# Editing an antibody Fv against a small bacterial protein

The target was an unannotated bacterial protein, or possibly one domain of it: MKVVIDKERCMMAGECCYNHPWLFAFGEDDYPEVLVSELTTEQQRKEARQSIQVCPSGAISIIE

The starting binder was an antibody Fv: VH: EVQLQQPGPVLVKPGASVRMSCKASGYTFTDYLMNWVKQSHGKSLEWIGIISIKKGNTKYNQKFKGKATLTVDTSSSTAYMELNSLTSEDSAVYYCTRFAIRDGSARVIDYWGQGTSVTVSS VL: DVVLTQTPLSLPVNIGDQASISCKSTKSLSSGGGVAFLDWYLQKPGQSPQLLIYLVSKRFSGVPDRFSGSGSGTDFTLKISRVEAEDLGVYYCFQTHDGFTFGSGTKLEIK

Here is the predicted structure of the unmutated complex.
Amino acid sequence: MKVVIDKERCMMAGECCYNHPWLFAFGEDDYPEVLVSELTTEQQRKEARQSIQVCPSGAISIIE
Amino acid sequence: EVQLQQPGPVLVKPGASVRMSCKASGYTFTDYLMNWVKQSHGKSLEWIGIISIKKGNTKYNQKFKGKATLTVDTSSSTAYMELNSLTSEDSAVYYCTRFAIRDGSARVIDYWGQGTSVTVSS
Amino acid sequence: DVVLTQTPLSLPVNIGDQASISCKSTKSLSSGGGVAFLDWYLQKPGQSPQLLIYLVSKRFSGVPDRFSGSGSGTDFTLKISRVEAEDLGVYYCFQTHDGFTFGSGTKLEIK
């Protein structure tokens, strides 16, 4: 399971980084970057699914 | 001391374009983002768009796509906004604003320029 | 789009009064119990806006402790415990949760 960010939909306010700092941090282009390349625990997968709700524009999605 | 210097009032004709500057000082320009905000006479504030200074990435309020163009010149620490095809509805005060991390990773508008008053008149 | 409606539109006060300003959102600004991305600005007469409160309740540097913010979900409040002359002007809430939108504004003025 992997988390991806659609930069076209991201507004760069940092709400995902603020609420899930273990998973997101700002990169050099001022967009969030995903810090964990592969979600391997059930707790990580649960928290990653919750992160989708933080961004109502749909910028955060999951690839199985 | 953080300062965002904007030019004084401008008078322009309908149909023309205007390009206004926002010169930053007192901080490292490339470490932040810049928003632009429209204030119609004595009233509502509208967010126009944002530019990432480092890479030039932009986002616009849908209302202002095709109307406003945001650019930067990092060598002069200056951000620019161009408004095209001006009408009387574009008469307003336009602010540049700094977007900065203030707590955790939350970005906030922390400083505003003094604003440029644009008057569109025949 | 998120619309932020402030009440009242105009708030006449005497110096030393307590003031309370409401900001209501058409859409919840909370996500999973997190702090809303809602800020407050003051625009004094003849000036540009200045940051007062960010993340609902955090005072910006140099802002007196007579200013406090609270709220969650769709309902947010800015309070001034004792109004001073320098507090007069127009107050705006601002959200960055879903797009970036400003509130309608509340003018704090002398009776």
């Amino acid at each position: 399971m992997k988390v991806v960010i659609d930069k076209e939909r991201c507004m760069m306010a940092g709400e995902c980084c603020y609420n899930h700092p273990w998973l997101f941090a700002f990169g050099e282009d001022d967009y969030p970057e995903v810090l964990v390349s592969e979600l391997t625990t059930e707790q990580q997968r649960k928290e990653a699914r919750q992160s989708i709700q933080v961004c109502p524009s749909g910028a955060i999605s999951i690839i199985e | 001391e953080v300062q965002l210097q904007q030019p004084g009032p401008v008078l322009v004709k309908p149909g023309a374009s205007v390009r206004m500057s926002c010169k930053a000082s007192g901080y490292t320009f490339t470490d932040y983002l810049m928003n632009w905000v429209k204030q119609s006479h004595g009233k509502s504030l509208e967010w126009i768009g944002i530019i990432s200074i480092k890479k030039g990435n932009t986002k616009y309020n849908q209302k202002f796509k095709g109307k406003a163009t945001l650019t930067v010149d990092t060598s002069s620490s200056t951000a620019y906004m161009e408004l095209n095809s001006l009408t009387s509805e574009d008469s307003a005060v336009y602010y540049c604003t700094r977007f900065a991390i203030r707590d955790g990773s939350a970005r906030v508008i922390d400083y505003w320029g003094q604003g440029t008053s644009v008057t569109v008149s025949s | 789009d998120v619309v932020l409606t402030q009440t009242p539109l105009s708030l006449p006060v005497n110096i030393g009064d307590q003031a309370s300003i409401s900001c209501k959102s058409t859409k919840s600004l909370s996500s999973g119990g997190g702090v809303a991305f809602l800020d407050w600005y003051l625009q004094k007469p003849g000036q540009s806006p200045q940051l007062l409160i960010y993340l609902v309740s955090k005072r910006f540097s140099g802002v007196p402790d007579r200013f406090s913010g609270s709220g969650s979900g769709t309902d947010f409040t800015l309070k001034i415990s004792r109004v001073e002359a320098e507090d007069l002007g127009v107050y705006y809430c601002f959200q960055t949760h879903d797009g970036f939108t400003f509130g309608s504004g509340t003018k704090l003025e002398i009776k």

The site centred on the target loop carrying M11, M12, A13 and G14. The heavy chain approached target F26, D30 and Y31, the light chain approached E15, V54 and P56, and both met Y18. Residues are numbered sequentially along each chain, not by an antibody scheme.

All structures and binding changes here were predicted by computer, not observed in experiments. Each mutant was made from, and compared with, the best design so far, called the current lead.

## 1. Heavy-chain position 52

The first edit was S to G at heavy-chain position 52, in CDR-H2, where the serine hydrogen-bonded to and packed against target D30. The glycine form was predicted to grip the target about as tightly, and was not kept. Glycine only grazed D30, while heavy-chain K59 gained a hydrogen bond to the backbone of target C10. The serine's bond was apparently dispensable or offset.

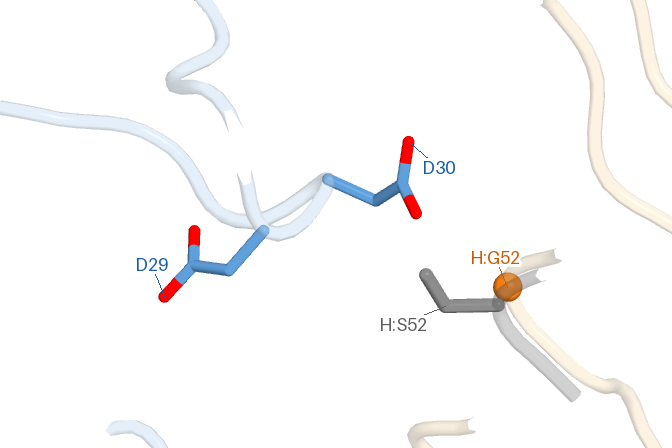
S to G at heavy-chain position 52 beside target D29 and D30, with the old side chain gray, the new one orange and target residues blue. Each close-up shows one of several predicted models, with close polar atoms joined by dashes; the discussion ignores those that don't recur across predictions.

## 2. Heavy-chain position 33

The edit was L to H at heavy-chain position 33, in CDR-H1, where leucine packed against target M12 and D30. This mutant was predicted to bind far worse. It could not be placed reliably on the target, but a rigid ring may fit poorly in the space leucine occupied.

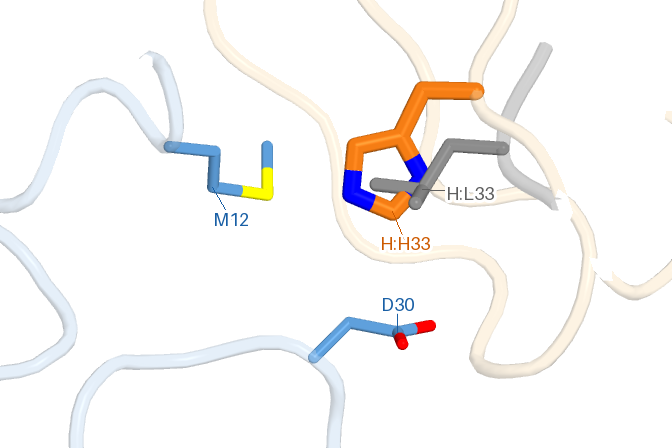
L to H at heavy-chain position 33, with target M12 and D30.

## 3. Heavy-chain positions 33, 105 and 107, light-chain position 35

The heavy-chain edits were L to M at position 33, S to F at 105 and R to Y at 107, joined by V to F at light-chain 35. On the target, L33 had touched M12 and D30, S105 had touched C17 and F26, and V35 had brushed E15, Y18 and N19. Heavy-chain R107 had contacted target M12, A13 and F26 and formed a salt bridge with D30.

Predicted affinity stood far below that of the current lead, and no dependable complex emerged. Losing the salt bridge or adding aromatic bulk could have contributed, but the edits could not be separated.

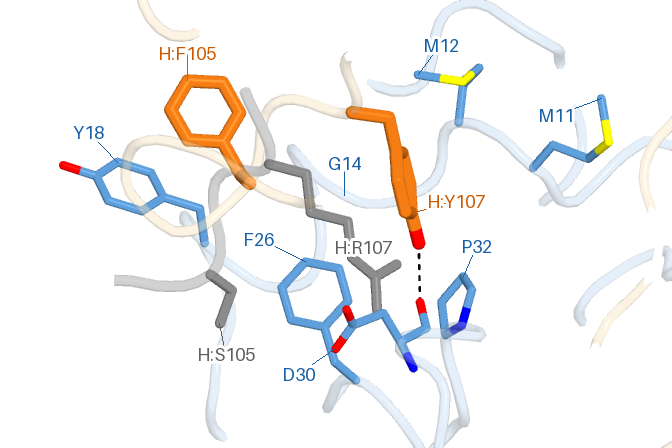
R to Y at heavy-chain position 107 and S to F at 105, with target residues including M12, Y18, F26 and D30.

## 4. Light-chain position 31

The edit was S to D at light-chain position 31, in CDR-L1, where serine hydrogen-bonded to target E15 and packed against V54. Modelling placed the mutant about level with the current lead, which stayed. Aspartate gave up both contacts and only skimmed target Q53, suggesting that the serine contributed little.

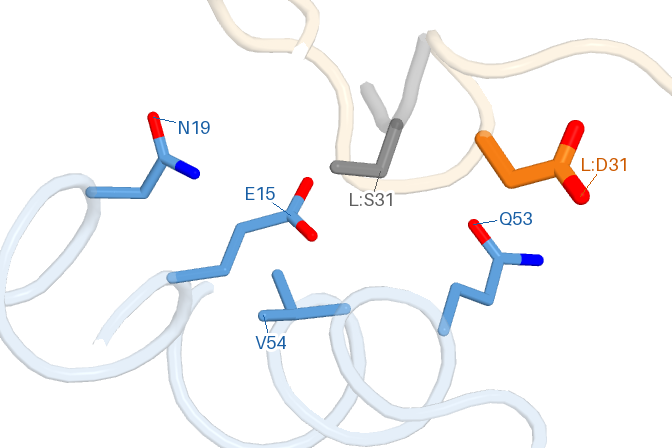
S to D at light-chain position 31, with target E15, N19, Q53 and V54.

## 5. Light-chain position 38

The edit was L to F at light-chain position 38, a CDR-L1 residue with no consistent target contact. It was a predicted improvement for binding, and the mutant became the current lead. Phenylalanine made no consistent contact either, so the interface did not explain the gain. The larger side chain may have supported the loop from within.

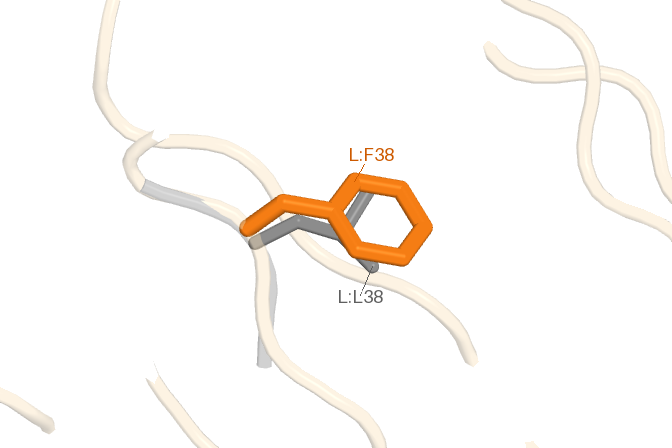
L to F at light-chain position 38, with no target residue close enough to be drawn.

## 6. Heavy-chain position 101, light-chain positions 35, 97 and 98

This mutant combined I to M at heavy-chain position 101 with light-chain V to N at 35, H to K at 97 and D to V at 98. The isoleucine had packed against target F26, and the valine had brushed E15, Y18 and N19. The histidine had hydrogen-bonded to target E15 and, like the aspartate, rested on P56.

Its computed binding was judged far worse than the current lead's. With its position on the target uncertain, no single edit could be blamed.

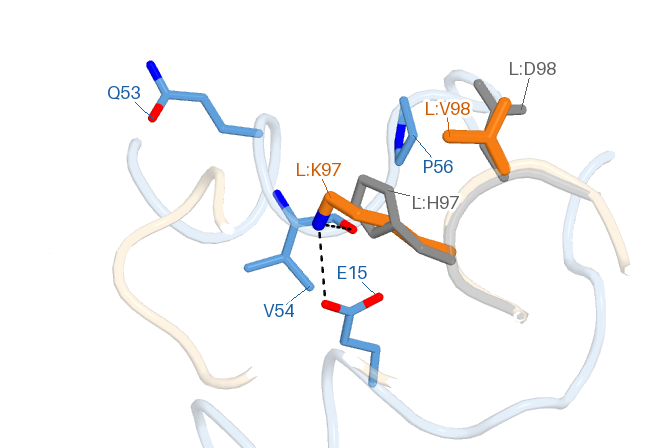
H to K at light-chain position 97 and D to V at 98, with target E15, Q53, V54 and P56.

## 7. Heavy-chain position 101, light-chain positions 36, 98 and 100

Here I to K at heavy-chain position 101 accompanied light-chain A to V at 36, D to E at 98 and F to Y at 100. The alanine had no regular target contact; the isoleucine packed against target F26, the aspartate against P56, and the phenylalanine against M11 and A13.

This form was predicted to grip more tightly, and all four edits were carried forward. Light-chain Y100 kept the ring's packing and added hydrogen bonds to the backbone of target M11 and A13. The lysine and glutamate kept their predecessors' partners, and the valine grazed target E15. Nearby, heavy-chain K55 and K59 gained packing while F99 and S105 lost some. The tyrosine hydroxyl was a plausible contributor, but it was never tested alone.

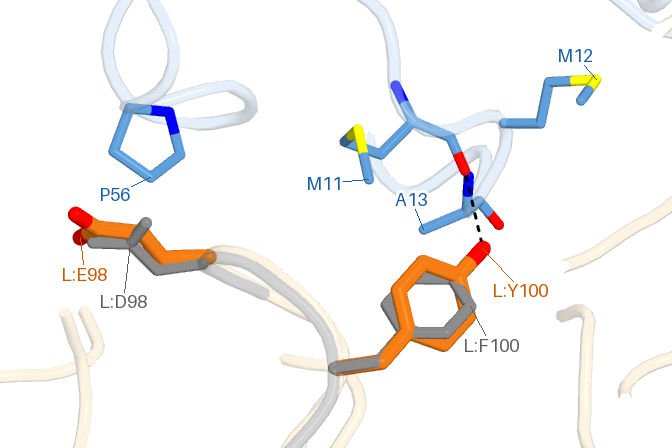
F to Y at light-chain position 100 and D to E at 98, with target M11, M12, A13 and P56.

## 8. Light-chain position 34

The edit was G to Y at light-chain position 34, in CDR-L1, where glycine had only fleeting contact with target N19. The mutant was predicted to bind better and became the current lead. Tyrosine packed against target N19, H20 and V54 and hydrogen-bonded to Q50, while light-chain S31 traded a bond to N19 for packing on V54. The ring probably helped by covering surface that glycine could not reach.

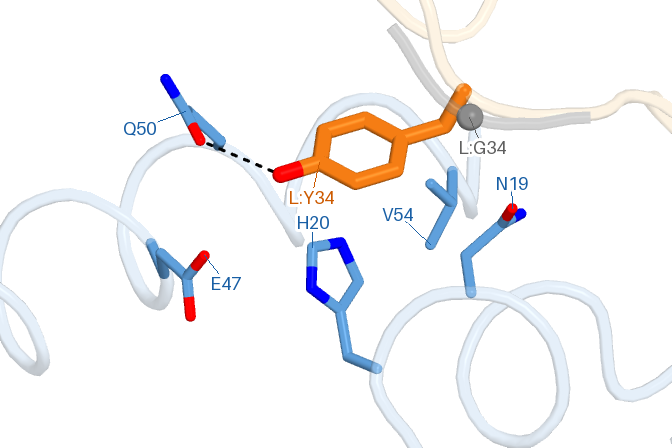
G to Y at light-chain position 34, with target N19, H20, E47, Q50 and V54.

## 9. Heavy-chain position 33

The edit was L to F at heavy-chain position 33, whose leucine now packed against target D30. Predicted affinity fell far below that of the current lead. Phenylalanine touched target M12 as well as D30, but heavy-chain K101 left target F26, D103 lost its bond to Y18, and R107 lost its bond to the M12 backbone. The ring may have displaced CDR-H3, and histidine's result also fitted a shortage of room.

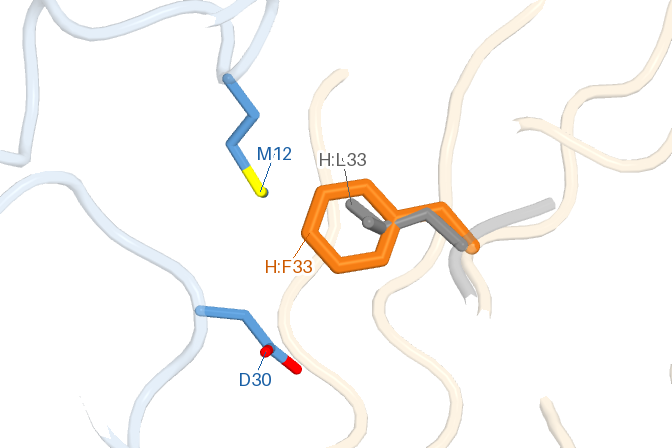
L to F at heavy-chain position 33, with target M12 and D30.

## 10. Light-chain position 55

The edit was L to I at light-chain position 55, in CDR-L2, where leucine packed against target Y18. The prediction put the mutant roughly level with the current lead, so leucine stayed. Isoleucine also packed against Y18, and heavy-chain D103 gained packing there. Either aliphatic shape seemed to suit the target's ring.

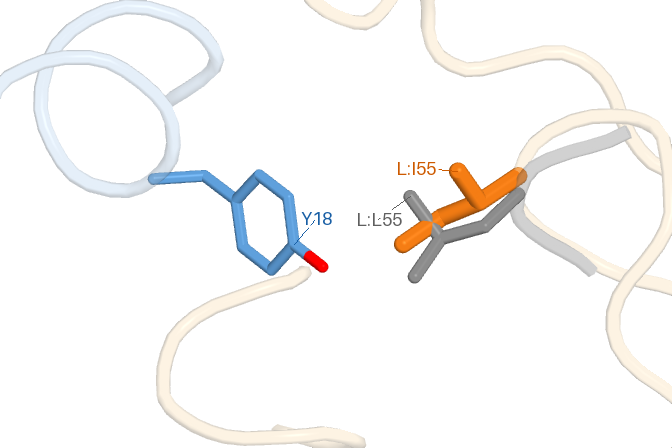
L to I at light-chain position 55, with target Y18.

## 11. Heavy-chain position 107

The edit was R to I at heavy-chain position 107, in CDR-H3. Arginine formed the salt bridge with target D30, hydrogen-bonded to the M12 and D30 backbone, and packed against F26. The edit was a large predicted setback for binding.

Isoleucine packed against target A13 and F26 but supplied neither charge nor side-chain hydrogen bonds. Heavy-chain D103 and light-chain S31 also lost contacts. This pocket probably needed arginine's long reach and positively charged tip.

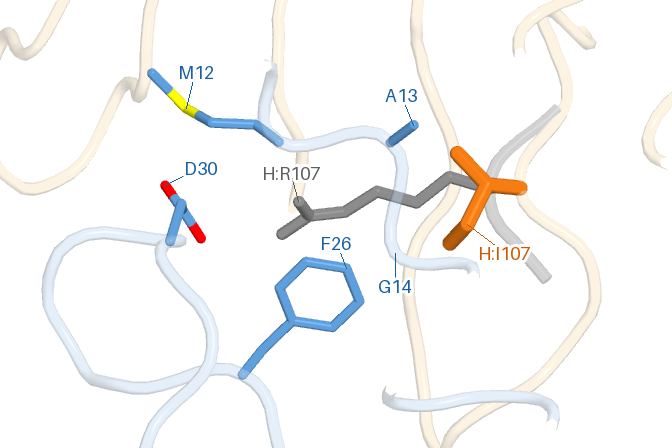
R to I at heavy-chain position 107, with target M12, A13, G14, F26 and D30.

## 12. Light-chain position 34

The edit was Y to S at light-chain position 34, where tyrosine contacted target N19, H20, Q50 and V54. Against the current lead, modelled binding was judged worse. Serine reached only N19, and light-chain S31 and G32 lost hydrogen bonds to target E15 and Q53. Like glycine, serine was presumably too small to cover the patch.

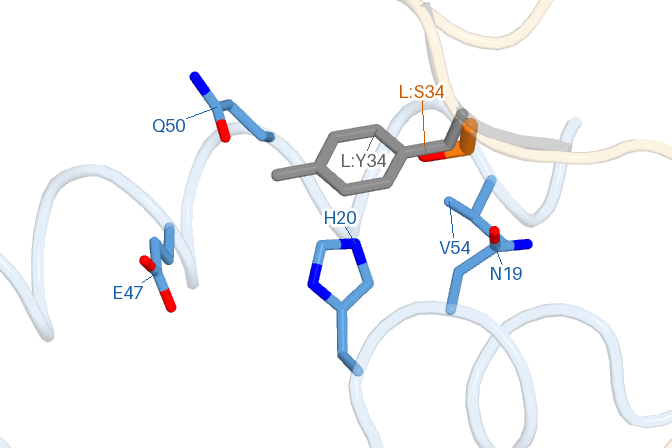
Y to S at light-chain position 34, with target N19, H20, E47, Q50 and V54.

## 13. Heavy-chain position 105

The edit was S to A at heavy-chain position 105, where serine now hydrogen-bonded to the backbone of target C17 and Y18. The alanine form was expected to grip about as tightly, and was not adopted. Alanine packed against the same residues, and heavy-chain D103 lost its bond to target Y18. These hydrogen bonds may have offered little advantage over bonding to water.

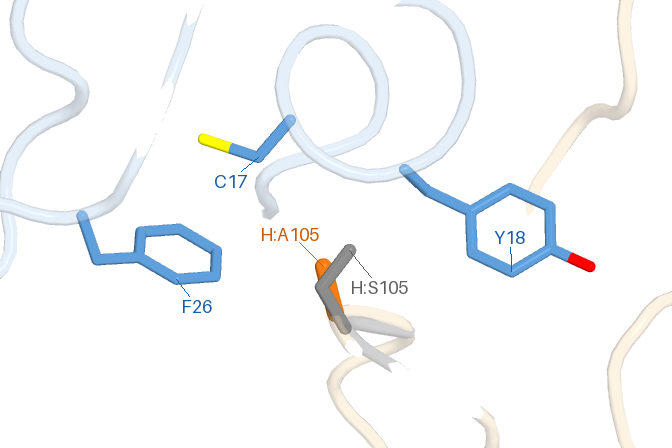
S to A at heavy-chain position 105, with target C17, Y18 and F26.

## 14. Light-chain position 37

The edit was F to N at light-chain position 37, in CDR-L1. Phenylalanine lay across target A13, G14, E15 and Y18, with its backbone hydrogen-bonded to E15. The mutant was predicted to bind far worse.

Asparagine kept the E15 contacts and bonded to the A13 backbone, but no longer packed against A13, G14 or Y18. Several neighbouring contacts also shifted. A new hydrogen bond apparently could not replace a broad aromatic face.

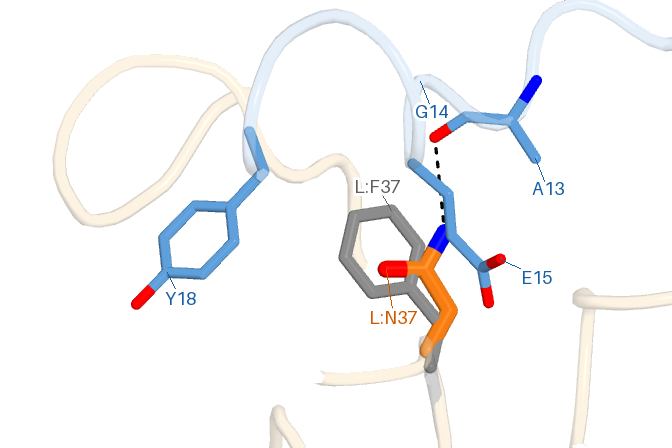
F to N at light-chain position 37, with target A13, G14, E15 and Y18.

## 15. Light-chain position 34

The edit was Y to F at light-chain position 34, removing the hydroxyl from a residue that bonded to target Q50 and packed against N19, H20 and V54. Predicted affinity stood about level with that of the current lead, which kept tyrosine. Phenylalanine packed against N19, H20 and Q50. Taken with glycine and serine, this suggested that the ring supplied most of the benefit.

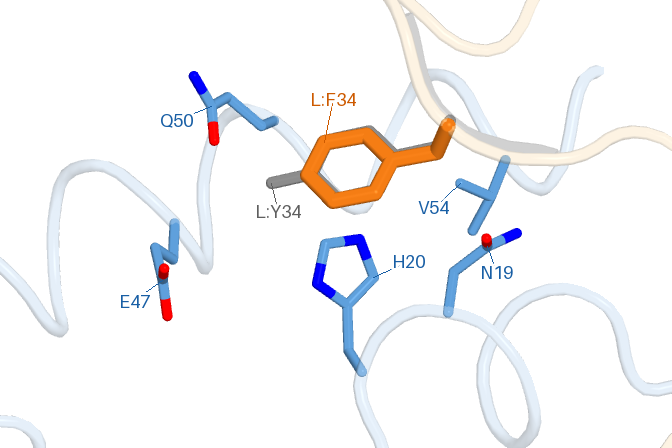
Y to F at light-chain position 34, with target N19, H20, E47, Q50 and V54.

## 16. Heavy-chain position 53, light-chain positions 37, 97 and 100

The edits were I to T at heavy-chain position 53 and light-chain F to R at 37, H to W at 97 and Y to W at 100. The isoleucine had grazed target D30, and the phenylalanine had covered A13 through E15 and Y18. The histidine had bonded to target E15 and touched P56, and the tyrosine had bonded to the M11 and A13 backbone.

Modelling ranked the mutant far below the current lead. Threonine still grazed D30, and arginine formed a salt bridge with E15 but left G14 and Y18. Both tryptophans packed against the target without their predecessors' hydrogen bonds. Any of these losses could have mattered, although the result agreed with a need for a ring at light-chain 37.

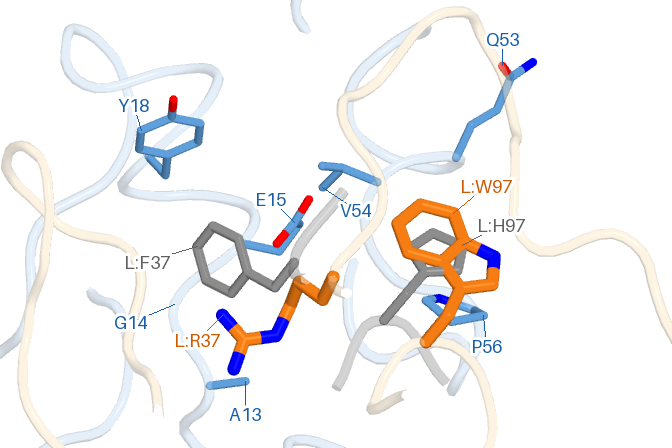
F to R at light-chain position 37 and H to W at 97, with target residues including A13, E15, Y18 and P56.

## 17. Heavy-chain positions 52 and 105, light-chain positions 32 and 34

Heavy-chain S to R at position 52 and S to A at 105 joined light-chain G to A at 32 and Y to S at 34. In order, the old residues had hydrogen-bonded to target D30, the C17 and Y18 backbone, Q53, and Q50; the tyrosine had also covered N19, H20 and V54.

The combination was a large predicted setback and yielded no trustworthy structure. Alone, the edit at 105 had been neutral and that at 34 less damaging, so the other edits, or their combination, probably added to the loss.

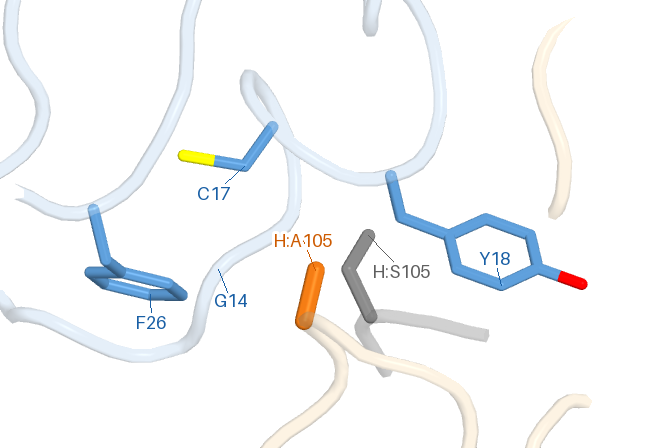
S to A at heavy-chain position 105, with target G14, C17, Y18 and F26.

## 18. Heavy-chain positions 52 and 59, light-chain positions 36 and 55

The edits were heavy-chain S to K at position 52 and K to F at 59, with light-chain V to Y at 36 and L to Y at 55. The serine had bonded to target D30, the valine had grazed E15, and the leucine had packed against Y18. The lysine had bonded to the backbone of target K7, E8 and C10 and packed against M11, M12 and Y31.

Computed binding was judged far worse, and the binding orientation was unresolved. Phenylalanine could not donate lysine's hydrogen bonds, and the other edits added bulk, but neither explanation was tested separately.

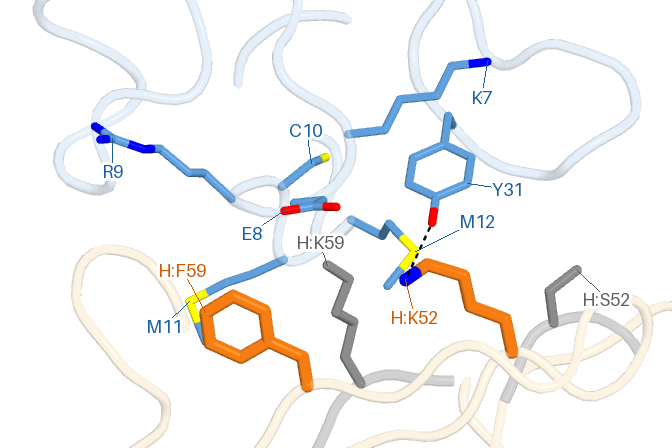
K to F at heavy-chain position 59 and S to K at 52, with target residues including K7, E8, C10, M11 and Y31.

## The resulting design

The best design overall was the lead established by mutant 8: VH: EVQLQQPGPVLVKPGASVRMSCKASGYTFTDYLMNWVKQSHGKSLEWIGIISIKKGNTKYNQKFKGKATLTVDTSSSTAYMELNSLTSEDSAVYYCTRFAKRDGSARVIDYWGQGTSVTVSS VL: DVVLTQTPLSLPVNIGDQASISCKSTKSLSSGGYVVFFDWYLQKPGQSPQLLIYLVSKRFSGVPDRFSGSGSGTDFTLKISRVEAEDLGVYYCFQTHEGYTFGSGTKLEIK

It carried I to K at heavy-chain position 101, and light-chain G to Y at 34, A to V at 36, L to F at 38, D to E at 98 and F to Y at 100. It was predicted to bind far better than the starting Fv, with a confidently modelled interface.

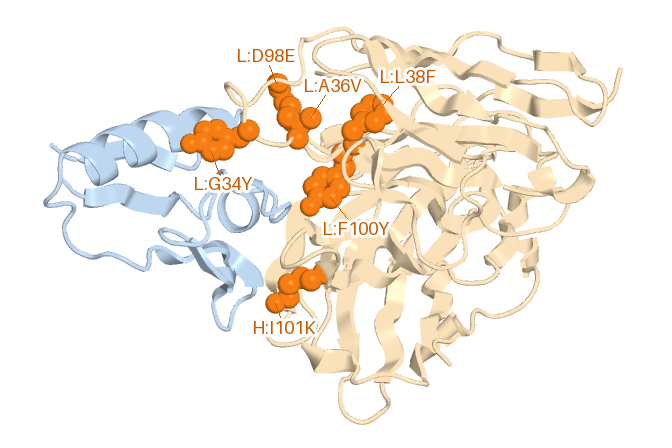
The final complex, with the target pale blue, the binder pale orange and side chains that differ from the start as orange spheres.

## What this target wants from a binder

The predictions favoured arginine at heavy-chain 107, paired with target D30, and leucine beside D30 at heavy-chain 33. In the light chain, they favoured phenylalanine at 37, across target A13 to E15 and Y18, and tyrosine or phenylalanine at 34, against N19, H20 and Q50. Phenylalanine at light-chain 38 helped without consistently touching the target.

Light-chain Y100 and heavy-chain K59, which bonded to the target backbone, and light-chain H97, which bonded to target E15, also looked worth keeping, although they were only changed alongside other residues. Heavy-chain 52 and 105 tolerated smaller residues, light-chain 31 accepted aspartate, and light-chain 55 accepted isoleucine.

The predictions argued against rings at heavy-chain 33, against trading the charge at heavy-chain 107 for hydrophobic packing, and against small polar side chains in place of the rings at light-chain 34 and 37.